# Fitting a nanobody to a bacterial aromatic ring hydroxylase

A phenylalanine on a helix, with a tyrosine in the loop just beyond it, gave this site on a bacterial aromatic ring hydroxylase its aromatic character. The binder was a nanobody of 118 residues. All structures here were predicted, and every judgement about binding was computed from them rather than measured.

Target sequence, possibly one domain of the protein: MVKKEDVMAKLKEVIDPEIGFSIVDLGLIYNVDIQNQGKKIVVDMTLTVKGCPLQYALTNMAKQKVEELEGVEEAVINLVWDPPWNPSMISDELKKRFGYATEDGK

Starting nanobody: QVQLVEYGGGSVQAGGYLRLSCVASGSTYRIGLMGWYRQAPGKERELVASIFTNGAPWYADSVKGRFTISRDNAKNTVYLQMNSLKPEDTAVYYCAALTADEDMDLYWGQGTQVTVSS

Backbone model:
Amino acid sequence: MVKKEDVMAKLKEVIDPEIGFSIVDLGLIYNVDIQNQGKKIVVDMTLTVKGCPLQYALTNMAKQKVEELEGVEEAVINLVWDPPWNPSMISDELKKRFGYATEDGK
Amino acid sequence: QVQLVEYGGGSVQAGGYLRLSCVASGSTYRIGLMGWYRQAPGKERELVASIFTNGAPWYADSVKGRFTISRDNAKNTVYLQMNSLKPEDTAVYYCAALTADEDMDLYWGQGTQVTVSS
Repeated sequence: MVKKEDVMAKLKEVIDPEIGFSIVDLGLIYNVDIQNQGKKIVVDMTLTVKGCPLQYALTNMAKQKVEELEGVEEAVINLVWDPPWNPSMISDELKKRFGYATEDGK
Repeated sequence: QVQLVEYGGGSVQAGGYLRLSCVASGSTYRIGLMGWYRQAPGKERELVASIFTNGAPWYADSVKGRFTISRDNAKNTVYLQMNSLKPEDTAVYYCAALTADEDMDLYWGQGTQVTVSS
């Protein structure tokens, strides 16, 4: 059965084309909800800029990647804008790699 | 093999200003994150400021409001404008770059000395 970790691993394959890091490493994934015994996945995600002309391409890539998971029949990607993205939201892996203070990321 | 070269270090009196720059060369990958570290004598190296390709900056609390980071993506260059300098800002300042590739390699410059006297 699909787990949240499996969904996040697939989403890590989706690259923000402006910055070049994955949407997971940039902290763009706000929530993952697994429904219908893993058959339906609902993802709340944001973008670094509201109104980006690439938003449909990014959300479609995210949907396609999650739907590659065995047992997943449908992925729904919701674009959300609250809270607005900021650099403190990046993943712990990226923070550790570049040496951000972990106290700021509590 | 990214090479980073820092410019703009020097000596100033407290309350003064300096502008650092760092030029990156040799990258075949996008440099997704650039920044500045500093290391004072007897202390650990600390991240001072960073900036993503899209211009989003981050600052350590100790410099927020006094330092401004910026970058020119066409030149792979990052700048640090340091205003209202204090003696505690005295350190070797290192440019750093993280490539946006699968390995996310971190590269460092050789450092430039900043000295702020009372």

Numbering runs sequentially along each chain, without an antibody scheme. The target's F98 began surrounded by binder residues L33, Y37, L47, S50, A96, L98 and L106. Nearby on the target lay hydrophobic I19, F21 and L94 and charged D25, E93 and R97. Each trial was compared with the parent sequence, the best design up to that point. Swaps always refer to the binder.

## 1. Positions 32 and 58

G32→V + W58→T was expected to give a far weaker binder. In the parent sequence, G32 in CDR1 grazed the target's I19 and F21, while W58 in CDR2 rested against target Y100. The variant could not be placed reliably. Crowding by valine, loss of the aromatic contact, or both may have been responsible.

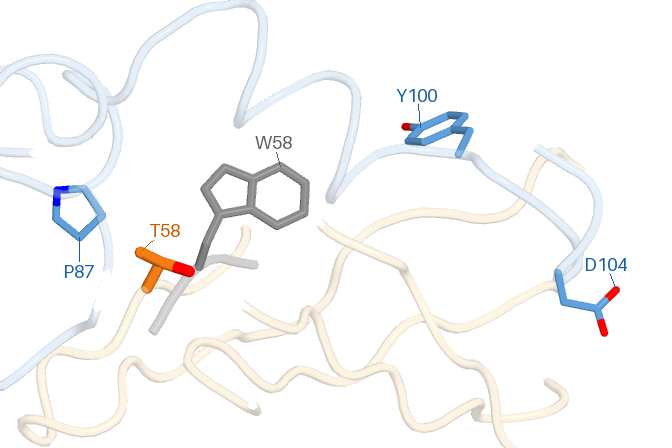
W58→T near target P87, Y100 and D104, with the old side chain gray, the new one orange and target residues blue. These views use one predicted model apiece and draw its polar contacts as dashes; a bond that most other predictions lack is treated as absent in the text.

## 2. Position 104

With M104→W in CDR3, the modelled interaction got stronger. Methionine had touched the target's F21, E93 and R97. Tryptophan kept these contacts and the backbone hydrogen bond to R97, and also reached D25 and L94. Its broad ring probably covered the patch better, outweighing a lost backbone bond from binder D103 to R97. W104 joined the parent sequence.

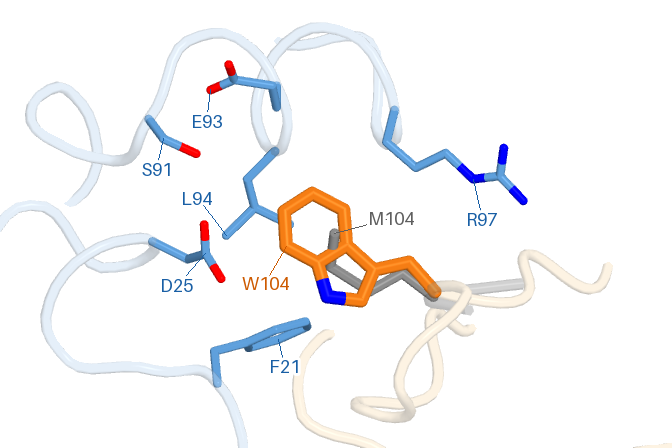
M104→W beside target F21, D25, E93, L94 and R97.

## 3. Position 33

L33→W in CDR1 weakened the modelled interaction. Leucine had lain against target F98 and Y100; tryptophan kept F98 and hydrogen-bonded to Y100. However, binder S50 and A96 lost touch with F98, and T53 with target I19, suggesting that the larger ring disturbed its neighbours.

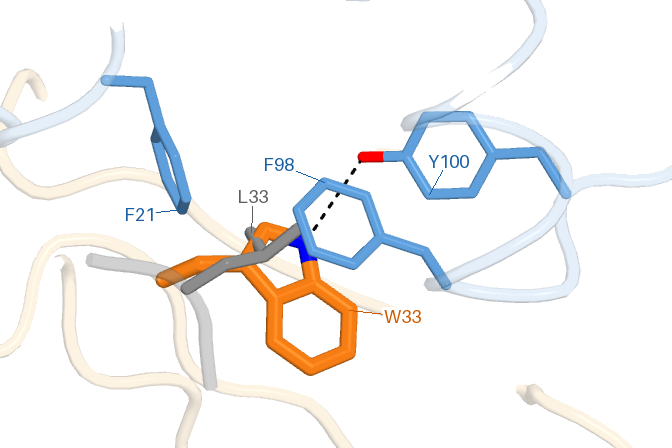
L33→W near target F21, F98 and Y100.

## 4. Position 101

The D101→T variant was expected to be a stronger binder. Neither residue at this CDR3 position touched the target consistently, and binder R30 lost its hydrogen bond to the backbone of target P17, so the contacts did not explain the gain. Removing a negative charge may have suited an acidic target. T101 was carried forward.

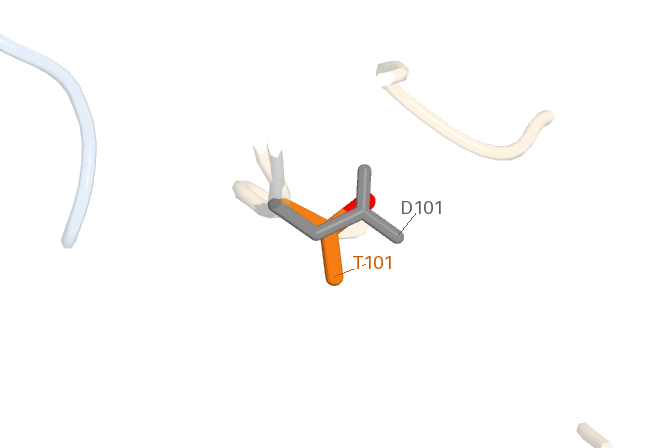
D101→T, with no target residue close enough to draw.

## 5. Position 35

G35→R made the modelled interaction far weaker. This CDR1 glycine had only brushed target F98, and with arginine no dependable arrangement emerged. A long, charged side chain probably could not fit beside that ring.

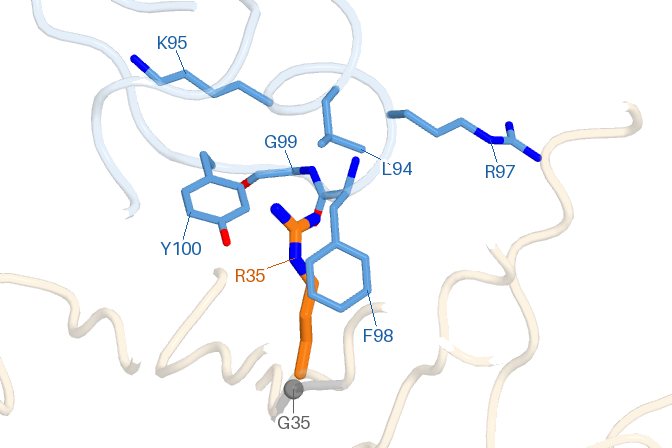
G35→R laid onto the earlier design's pose, near target L94, R97, F98 and Y100.

## 6. Positions 101 and 104

A far weaker binder was expected from T101→D + W104→R. Arginine formed salt bridges with target D25 and E93 and kept the backbone bond to R97, but gave up tryptophan's packing, including that against F21 and L94. Charge pairing may have been a poor substitute for covering nonpolar surface. Restoring D101 also undid an earlier gain, so arginine's share was uncertain.

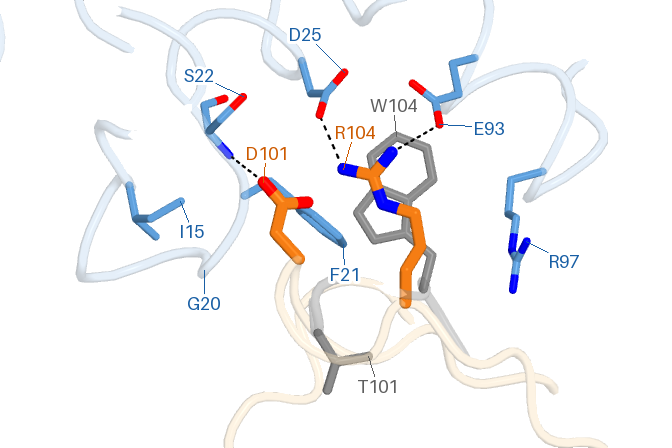
T101→D + W104→R, with target F21, D25, E93 and R97.

## 7. Position 104

The modelled interaction got far weaker with W104→M. Methionine lost the contacts with target D25 and L94, and the return of hydrogen bonds from binder R30 and D103 did not compensate. With T101 held constant, this isolated the value of tryptophan.

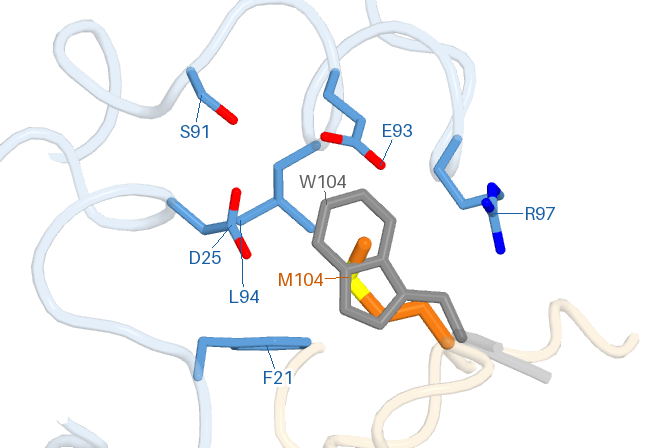
W104→M beside target F21, D25, E93, L94 and R97.

## 8. Position 56

A56→N in CDR2 was expected to produce a weaker binder. Alanine had nestled against target W85 and P87, whereas asparagine kept only W85. A small nonpolar group seemed to suit these rings better than a polar amide.

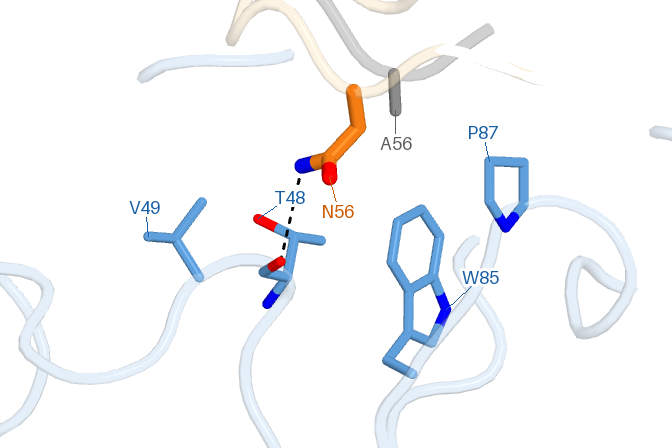
A56→N near target T48, V49, W85 and P87.

## 9. Position 33

After L33→F, the modelled interaction was far weaker. Phenylalanine retained leucine's contacts in this parent sequence, target F21 and F98, and added Y100. Yet binder F52 lost target F21, and A56 lost W85. As with tryptophan, an aromatic ring here appeared to unsettle the surrounding packing.

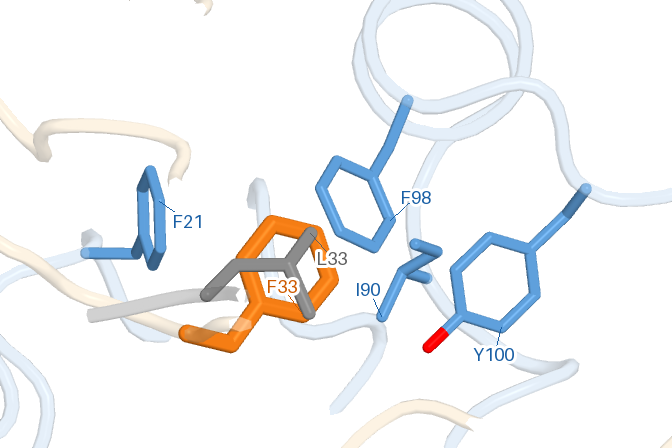
L33→F among target F21, I90, F98 and Y100.

## 10. Position 57

P57→I left the modelled interaction about the same. Both residues at this CDR2 position merely skimmed target P87, consistent with a peripheral role. The parent sequence kept proline.

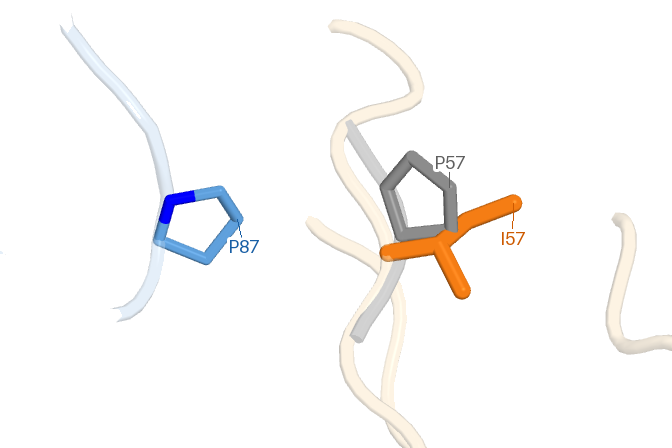
P57→I beside target P87.

## 11. Positions 54 and 104

N54→D + W104→Y yielded what was expected to be a far weaker binder. Aspartate in CDR2 stayed against target I19 and added a hydrogen bond to T48. Tyrosine hydrogen-bonded to target D25 but no longer packed against E93 or R97, though the backbone bond survived. The smaller ring or the added negative charge could have been responsible.

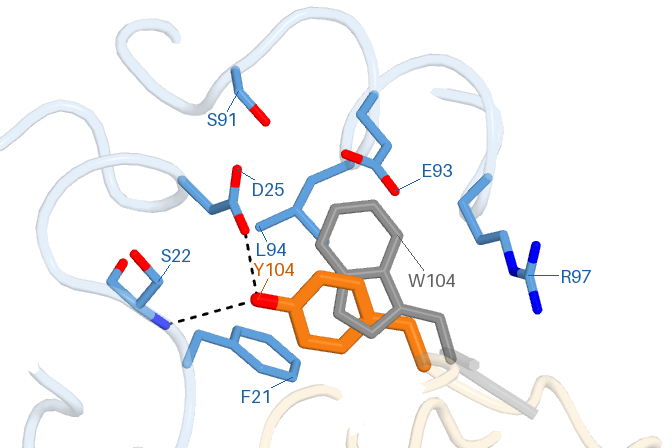
W104→Y beside target F21, D25, E93, L94 and R97.

## 12. Position 53

The modelled interaction weakened with T53→D in CDR2. Both residues made only glancing contact with target E18 and I19, and binder R30 gained a hydrogen bond to the E18 backbone. Repulsion between aspartate and E18 was a plausible cause, although the contacts did not establish it.

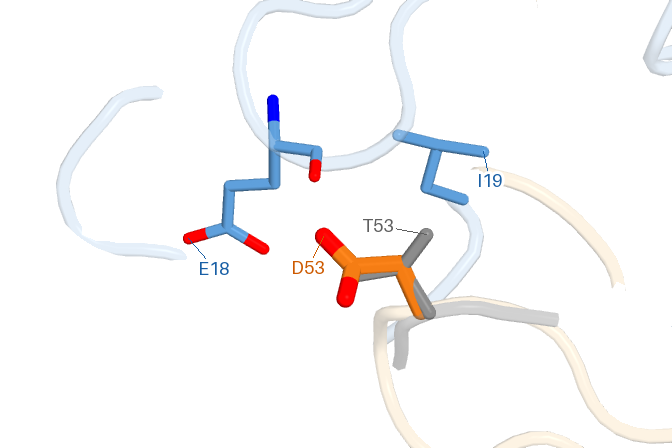
T53→D near target E18 and I19.

## 13. Position 50

S50→I in CDR2 was expected to make a weaker binder. Serine had touched target F98 and hydrogen-bonded to Y100. Isoleucine touched both but had no hydroxyl for that bond, and binder F52 lost target I19 and F21. The missing bond and extra bulk probably outweighed new contacts with target E18.

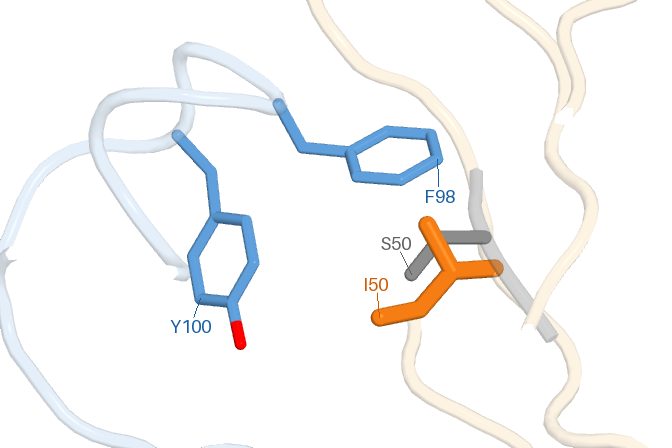
S50→I beside target F98 and Y100.

## 14. Position 32

G32→W left the modelled interaction far weaker. No trustworthy placement was found for the variant. Glycine's light contact with target I19 and F21 evidently did not signal room for a large ring. Valine may have met the same problem in trial 1.

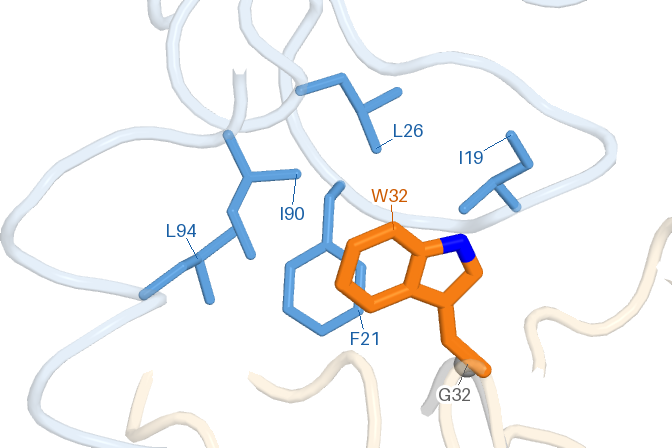
G32→W near target I19, F21, L26, I90 and L94.

## 15. Positions 98 and 105

The CDR3 pair L98→V + D105→Q was expected to be a far weaker binder. Binder L98 had bridged target F21, R97 and F98, while D105 only grazed R97. The variant's position on the target was unresolved. Shortening the leucine was a plausible cause, but removing a negative charge near R97 could also have mattered.

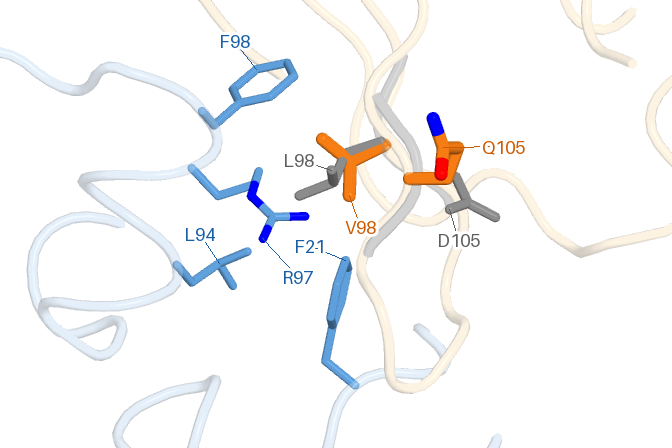
L98→V + D105→Q near target F21, L94, R97 and F98.

## 16. Position 98

With L98→P, the modelled interaction got weaker. Proline kept target F21 and F98 but lost R97. Backbone hydrogen bonds to the target rearranged, and framework residue L47 lost target G99 and Y100. Leucine's reach and less constrained backbone seemed to fit better.

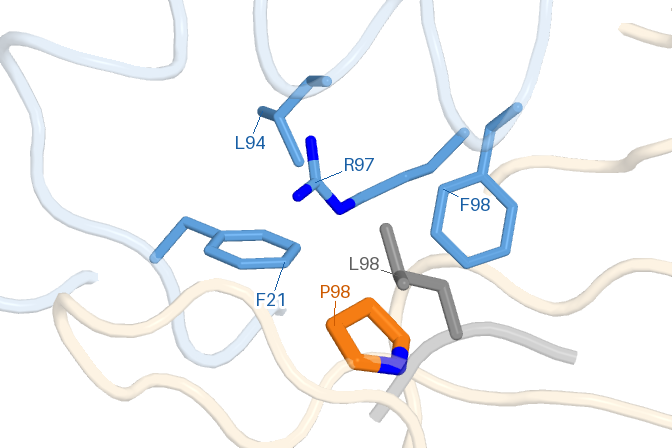
L98→P near target F21, L94, R97 and F98.

## 17. Positions 96 and 100

A96→G + A100→Q in CDR3 was expected to give a stronger binder. Glycine loosened the contact with target F98, while glutamine kept alanine's contacts with G20 and F21. Binder Y37 gained packing against F98, and T53 a hydrogen bond to the backbone of target E18. Both changes had also appeared in weaker variants, so they did not fully explain the gain. Neither swap could be credited alone, and both entered the parent sequence.

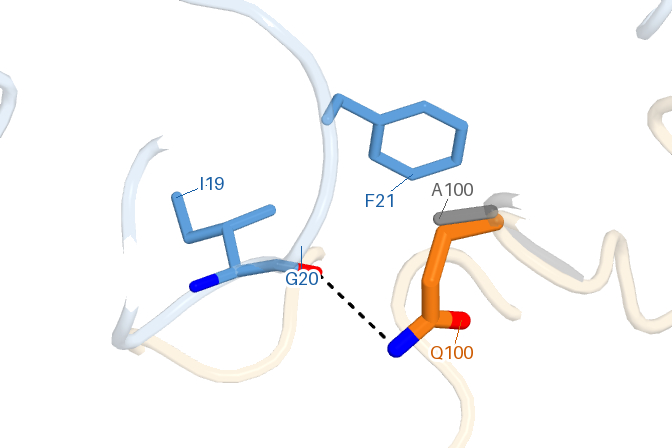
A100→Q beside target I19, G20 and F21.

## 18. Position 104

In the updated parent sequence, W104→M weakened the modelled interaction. Methionine held target D25 and R97 but lost F21, E93 and L94. Binder F52 also lost target L26, and N54 its hydrogen bond to T48. Tryptophan's wider coverage again appeared to matter.

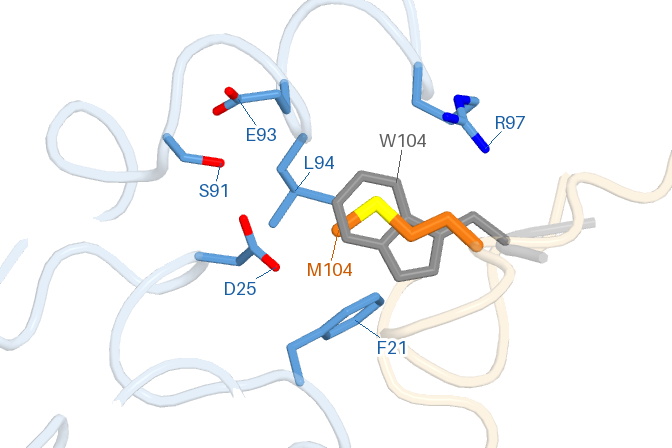
W104→M with target F21, D25, E93, L94 and R97.

## 19. Position 35

G35→L was expected to make a far weaker binder. The nanobody shifted, bringing leucine against target L94 and other binder residues against N86, P87 and S88. Binder L33 lost target F21 and F98, and Y37 lost its bond to the F98 backbone. Since both leucine and arginine fared badly here, lack of space was the likely problem.

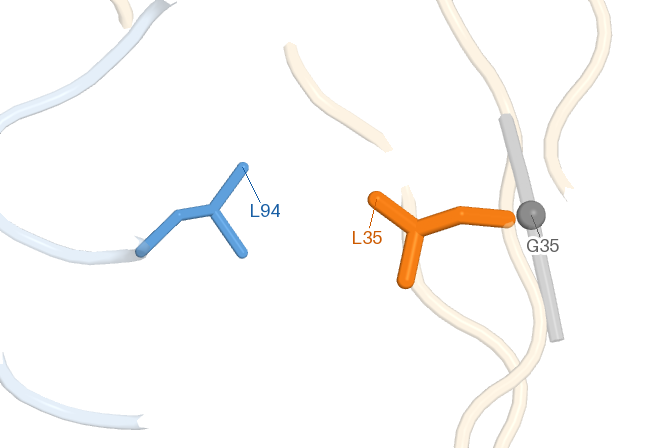
G35→L near target L94, with the old binder laid onto the new pose.

## What the target wanted

The best design came from trial 17 and carried A96→G + A100→Q + D101→T + M104→W. It was expected to be a far stronger binder than the starting nanobody, although confidence in its predicted interface was only moderate.

Final nanobody: QVQLVEYGGGSVQAGGYLRLSCVASGSTYRIGLMGWYRQAPGKERELVASIFTNGAPWYADSVKGRFTISRDNAKNTVYLQMNSLKPEDTAVYYCGALTQTEDWDLYWGQGTQVTVSS

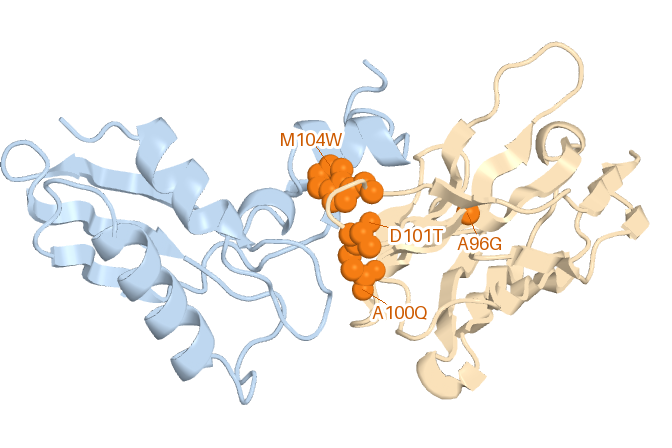
The final complex, with the target pale blue, the binder pale orange and side chains that differ from the start as orange spheres.

The predictions favored a close, largely nonpolar fit around target F21 and F98. On the binder, that meant leucines at 33 and 98, supported around F98 by Y37, L47 and L106. Tryptophan at 104 was the best-supported choice, spanning target F21, D25, E93, L94 and R97.

In CDR2, they favored a small hydrogen-bonding serine at 50 facing target Y100, and alanine at 56 against W85 and P87. Binder F52 and W58 supplied further aromatic contacts, though neither was tested alone. In CDR3, threonine was preferred to aspartate at 101, and G96 and Q100 were supported only as a pair.

The predictions argued against replacing binder glycines 32 and 35 with bulky residues, placing aromatics at 33, aspartate at 53 or proline at 98, and giving up W104. New hydrogen bonds or salt bridges did not rescue variants that lost the surrounding packing.